Substitutions in a nanobody against a WYL domain protein

The starting design is a nanobody that lies against its target, a WYL domain-containing protein from Methanococcus maripaludis, mainly through its CDR3 loop.

Target sequence: MVINTLKTAIKSKKTVTFQYEGLPRVVEPHMIAITDTGKWILKAFQTWTFESRNRPDWKFFSIPNIKDLIMMNKSFESKKDFEKNQLYIDKIIIQV

Starting nanobody: QVQLVESGGGVVQPGRSLRLSCAASGFTFSIGRMGWYRQAPGKQRELVASISGSGSSKNYADSVKGRFTISRDNSKNTMYLQMNSLKPEDTAVYYCAKADERSLFDYKQYWGQGTQVTVSS

Residues are numbered sequentially along each chain, not by an antibody scheme. CDR3 spans the target's loop residues Leu87 and Tyr88 and a strand carrying Lys59, Phe60 and Phe61. From CDR1, Arg33 forms salt bridges with the target's Asp36 and Asp90. All structures and outcomes here are computed predictions about the interface, not measurements.

1. What happens with S57N in CDR2 and F105P in CDR3? The calculation is about indifferent, so neither is kept. Asn57 loses serine's hydrogen bond to the target's Asp90. Pro105 gives up packing against the target's Arg25 and Lys59 but retains Tyr20, Phe61 and the backbone hydrogen bond with Phe60. New contacts from the binder's Glu101 to the target's Thr35 and Tyr88 may compensate.

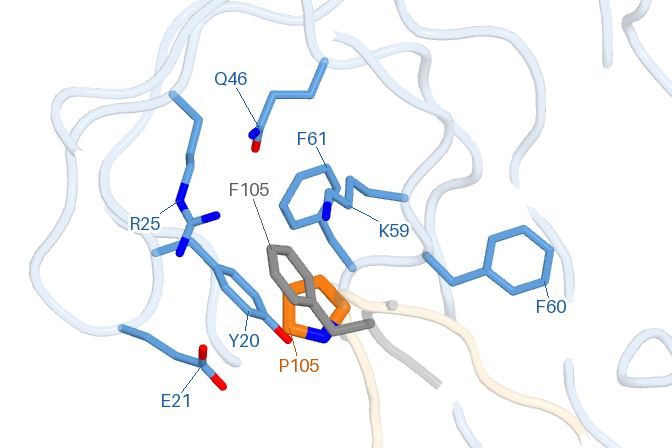
F105P, with the old side chain gray, the new one orange and target residues, including Tyr20, Phe60 and Phe61, blue. Throughout, dashed lines are the polar contacts of just the one model drawn; only those that persist from model to model count as bonds in the text.

2. How do E101N, F105W and Q109F fare? They come out roughly level, and the start stands. Asn101 loses the hydrogen bond and salt bridge to the target's Thr37 and Lys39. Trp105 rests on the target's Phe60 and Phe61, while Phe109, like glutamine, covers its Leu87 and Tyr88. Gains elsewhere, including a salt bridge from the binder's Asp62 to the target's Lys84, may offset the losses.

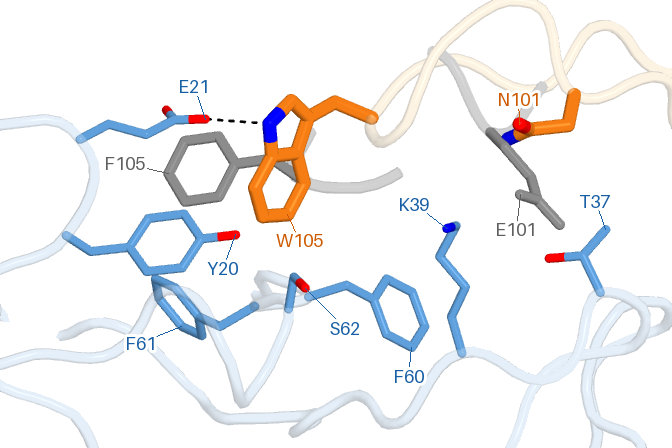
F105W and E101N beside the target's Thr37, Lys39, Phe60 and Phe61.

3. What about D106E with Y107H? The calculation disfavors the pair. Asp106 formed a salt bridge with the target's Lys59, and Tyr107 lay against its Phe60 and hydrogen-bonded to its Gln86. The variant cannot be placed reliably, but keeping a charge and a ring is apparently not enough.

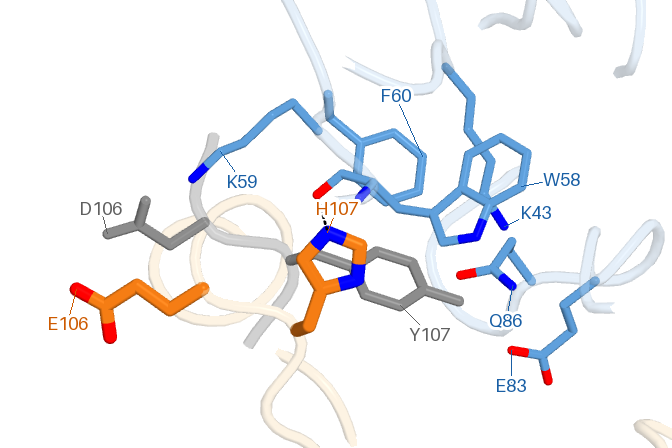
Y107H and D106E near the target's Lys59, Phe60 and Gln86.

4. Suppose methionine enters twice, as A99M and S103M? This variant is disfavored, and its placement is uncertain. Ala99 sat against the target's Leu87 and Tyr88, whereas Ser103 only grazed the latter. A long side chain may not fit where alanine's methyl group did.

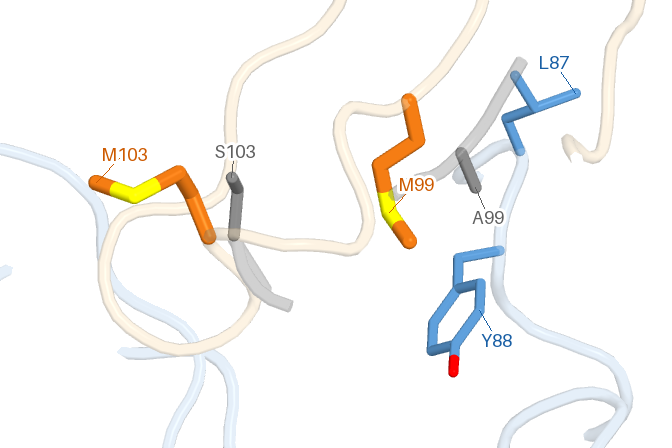
A99M and S103M with the target's Leu87 and Tyr88.

5. Where do S50M, S103G and F105Y lead? To a disfavored variant with no dependable pose. Both serines were marginal to the interface, while Phe105 nestled among the target's Tyr20, Arg25, Lys59 and Phe61. An added hydroxyl may suit that site poorly, or glycine may loosen the loop.

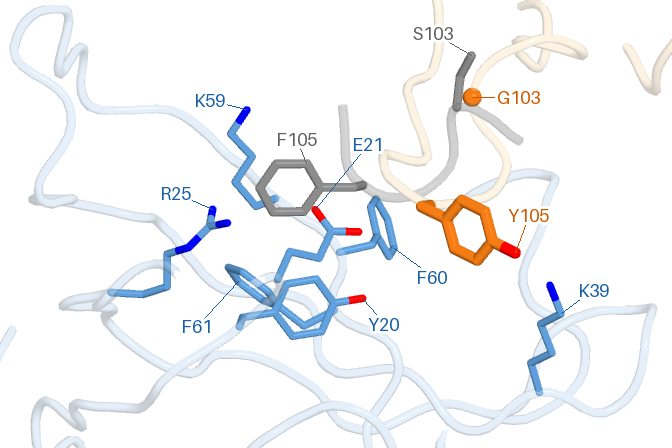
F105Y and S103G near the target's Tyr20, Arg25, Lys59 and Phe61.

6. What follows from A99V, D100F and K108F? The calculation strongly disfavors them. The binder's Asp100 and Lys108 both hydrogen-bonded through their backbones to the target's Tyr88, which Ala99 also touched. Three hydrophobic replacements might reshape that part of CDR3, though no trustworthy pose confirms it.

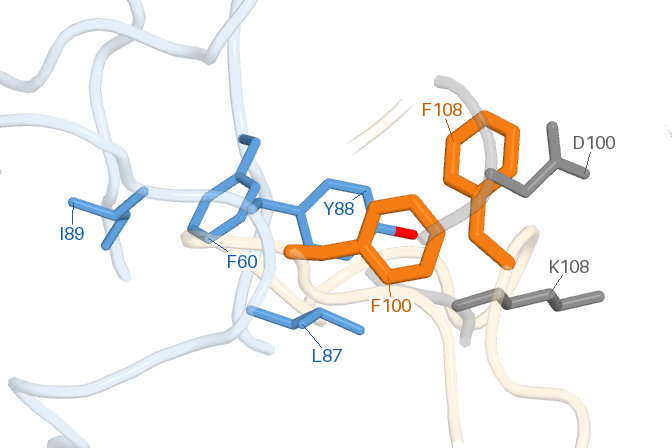
K108F and D100F, laid onto the earlier design's pose, with the target's Leu87 and Tyr88.

7. And F105G, D106S and Q109E together? They are disfavored, with the binder's position unresolved. Glycine removes the ring that met the target's Tyr20 and Phe61, serine cannot form a salt bridge with its Lys59, and glutamate brings a charge to where glutamine covered its Leu87 and Tyr88. Any of these could contribute.

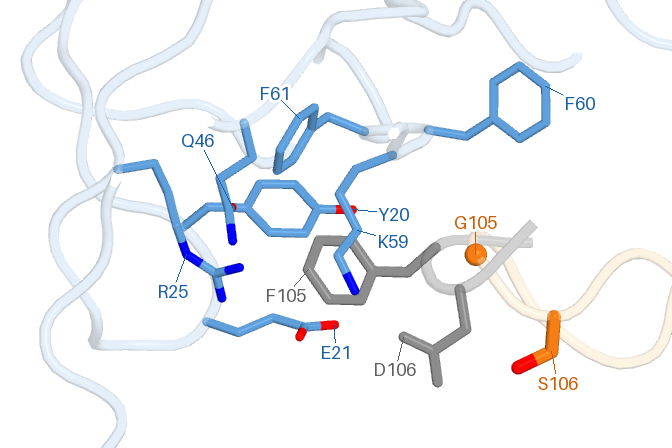
F105G and D106S beside the target's Tyr20, Lys59 and Phe61.

8. How does the calculation treat S52D, L104N and D106T? It disfavors them and settles on no clear pose. Ser52 skimmed the target's Asp36, which could repel an aspartate. Polar asparagine replaces a leucine that lay on the target's Phe60 and Tyr88, and threonine lacks the charge that paired with its Lys59.

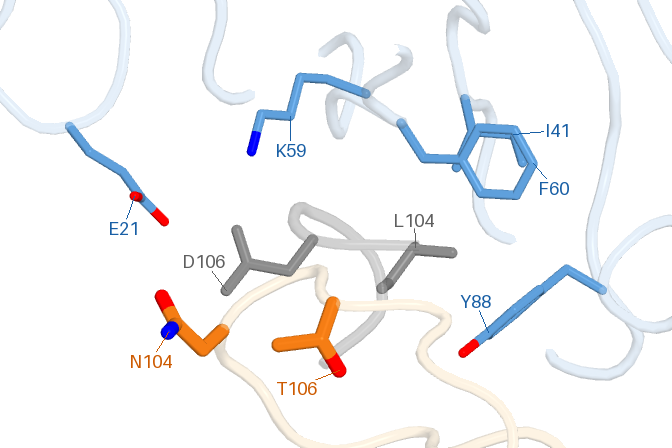
L104N and D106T, overlaid on the earlier design's pose, with the target's Lys59, Phe60 and Tyr88.

9. What comes of S57N, Y107P and Q109P? This variant is favored and becomes the best design so far. Pro107 keeps tyrosine's contact with the target's Phe60 and exchanges Gln86 for Tyr88, while Pro109 still covers the target's Leu87 and Tyr88. Asn57 now leans on the target's Asp90 without serine's hydrogen bond. The binder's Glu101 gains hydrogen bonds to the target's Thr35 and Asp36 backbone, although Arg33 loses its salt bridge to that aspartate. The prolines plausibly stiffen CDR3 while offering nonpolar rings, but no substitution is tested alone.

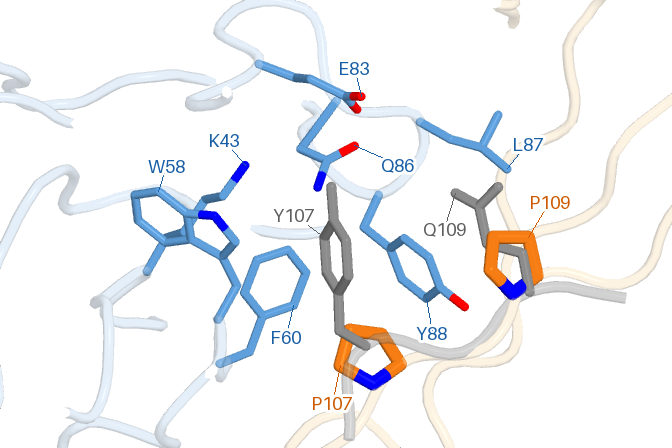
Y107P and Q109P with the target's Phe60, Gln86, Leu87 and Tyr88.

10. On this new background, what do K98Y, F105Q and P109F do? They are strongly disfavored, leaving no reliable pose. Lys98 hardly reached the target's Leu87, and glutamine puts a polar group where Phe105 met the target's Tyr20 and Phe61. Phe109 appeared without net cost in variant 2, but here it removes a proline that may brace the loop.

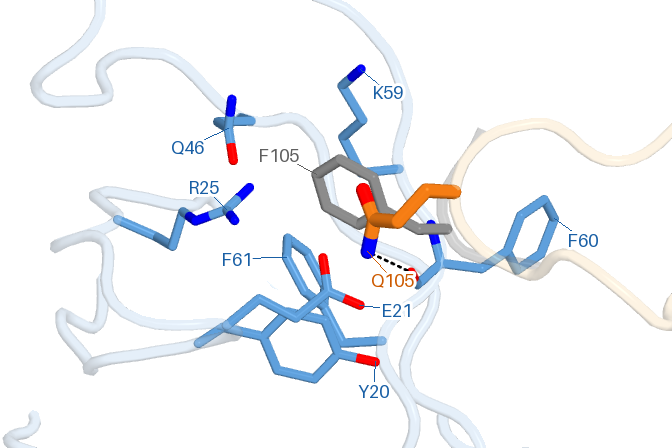
F105Q among the target's Tyr20, Arg25, Lys59 and Phe61.

11. What if D100E and L104P accompany the reversal P107Y? The calculation strongly disfavors the set and cannot place it securely. Leu104 and Pro107 both contacted the target's Phe60 and Tyr88, and Asp100's backbone bonded to that tyrosine. Moving a proline from 107 to 104 may bend the loop away from these rings.

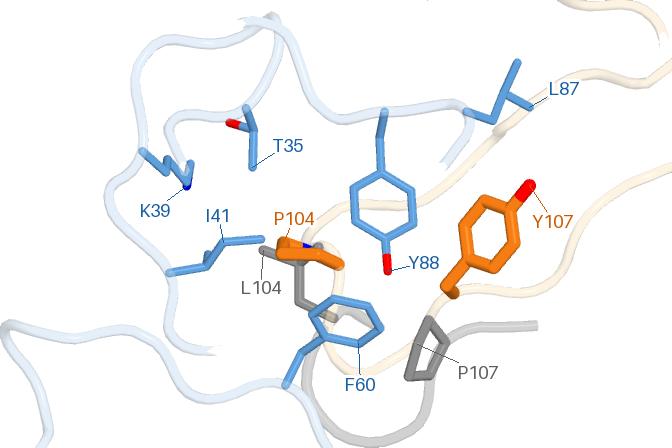
L104P and P107Y near the target's Thr35, Phe60 and Tyr88.

12. How about R33K with A99R? The pair is heavily disfavored, and its pose is uncertain. Arg33 held the target's Asp90 by a salt bridge and its Ile89 backbone by a hydrogen bond. Lysine may be unable to do both, and arginine at 99 may crowd the target's Leu87 and Tyr88.

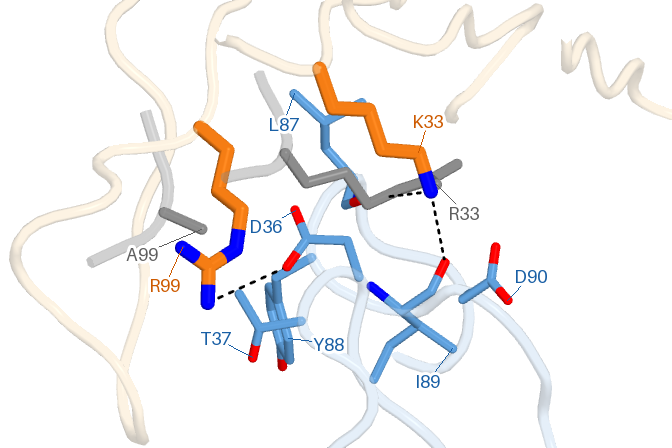
R33K and A99R with the target's Leu87, Tyr88, Ile89 and Asp90.

13. Which way do K98F and A99M move the design? The calculation disfavors them by a wide margin. Lys98 merely brushed the target's Leu87, while Ala99 fitted against its Leu87 and Tyr88. Crowding is again plausible, though there is no dependable structure to show it.

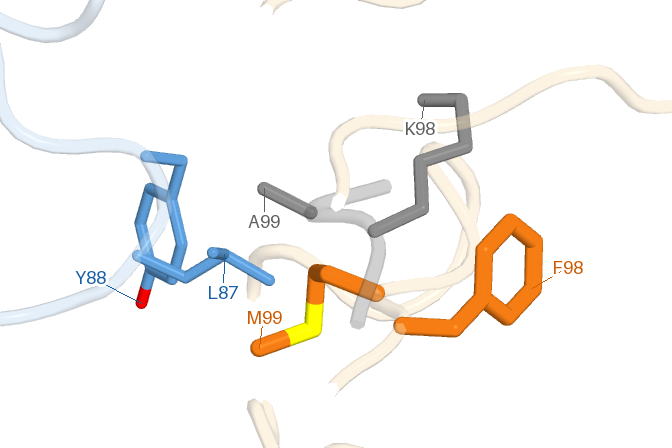
A99M and K98F beside the target's Leu87 and Tyr88.

14. What is the effect of D100E and F105G? They are strongly disfavored, with no settled pose. Glycine has no side chain to replace Phe105 against the target's Tyr20 and Phe61. Asp100 reached the target's Tyr88 through its backbone, so the contacts do not explain any cost of glutamate.

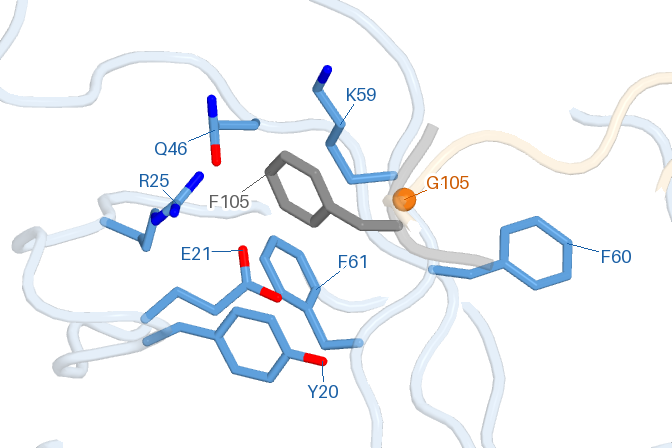
F105G with the target's Tyr20, Phe60 and Phe61.

15. Suppose the substitutions are S52G, A99G and P107N? The variant is strongly disfavored and cannot be positioned with confidence. Ser52 was peripheral, but Ala99 and Pro107 both lay against the target's Tyr88. Less nonpolar surface and a more flexible backbone could both contribute.

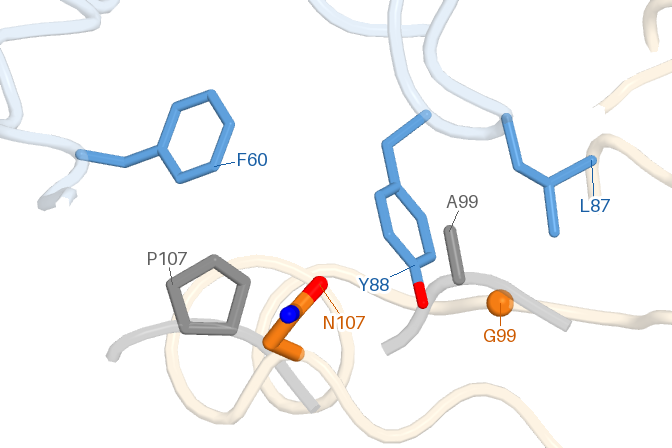
P107N and A99G near the target's Phe60, Leu87 and Tyr88.

16. What happens when N59M is paired with F105P? The calculation favors this variant, and both substitutions are carried forward. Pro105 again drops the target's Arg25 and Lys59 while keeping Tyr20, Phe61 and the backbone bond with Phe60. The binder's Met59 grazes the target's Ile89, as asparagine did, and now Asn85 too. These contacts do not explain the gain, although proline may help preset the loop's shape.

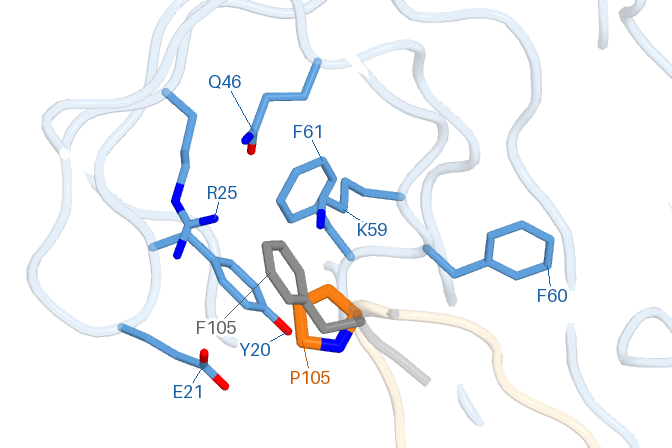
F105P beside the target's Tyr20, Phe60 and Phe61.

17. How do L104W and P105E compare with the best design so far? They are strongly disfavored and are not kept. No reliable pose emerges, but tryptophan may be too large for leucine's place on the target's Phe60 and Tyr88, and glutamate puts a charge where proline met its Tyr20 and Phe61.

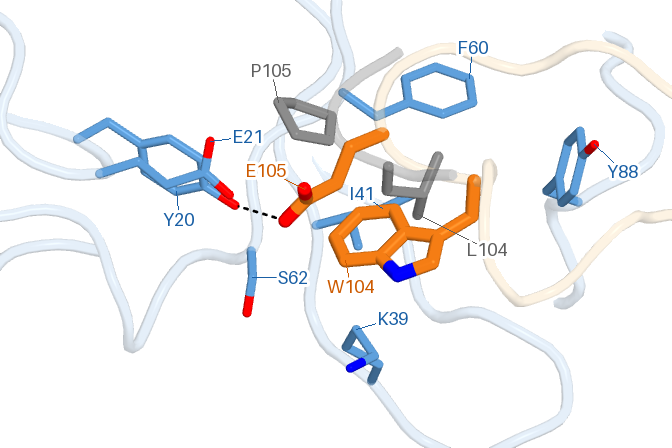
L104W and P105E with the target's Tyr20, Glu21, Phe60 and Tyr88.

The best design overall is variant 16, carrying S57N, N59M, F105P, Y107P and Q109P. The calculation strongly favors it over the start, and its interface is predicted with moderate confidence.

Final nanobody: QVQLVESGGGVVQPGRSLRLSCAASGFTFSIGRMGWYRQAPGKQRELVASISGSGSNKMYADSVKGRFTISRDNSKNTMYLQMNSLKPEDTAVYYCAKADERSLPDPKPYWGQGTQVTVSS

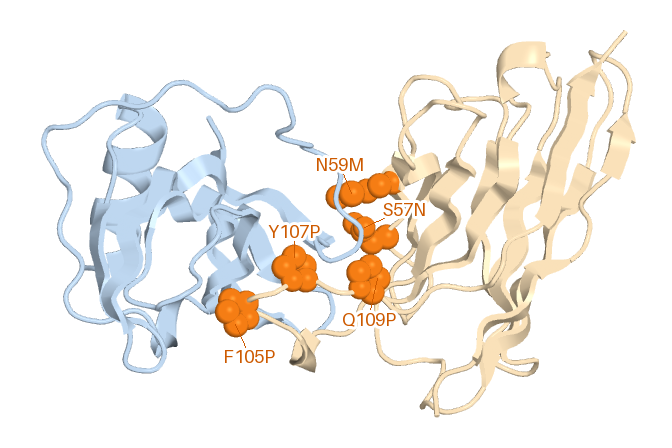
The whole final complex, with the target pale blue, the binder pale orange and side chains that differ from the start as orange spheres.

What, then, does this target want? The predictions favor compact, nonpolar side chains along CDR3: Ala99 and Pro109 on the target's Leu87 and Tyr88, Leu104 and Pro107 on its Phe60 and Tyr88, and Pro105 on its Tyr20 and Phe61. The binder's backbone adds hydrogen bonds from positions 100 and 108 to the target's Tyr88, and from 105 to its Phe60. Around this core, the binder's Arg33, Glu101 and Asp106 pair with the target's Asp90, Lys39 and Lys59, respectively.

The predictions disfavor variants that replace Ala99, Asp100, Leu104 or Asp106, or that put glycine, glutamine, glutamate or tyrosine at 105. Because every variant combines substitutions, these preferences are inferences, but together they point to a firm, close-fitting loop with complementary charges at its edges.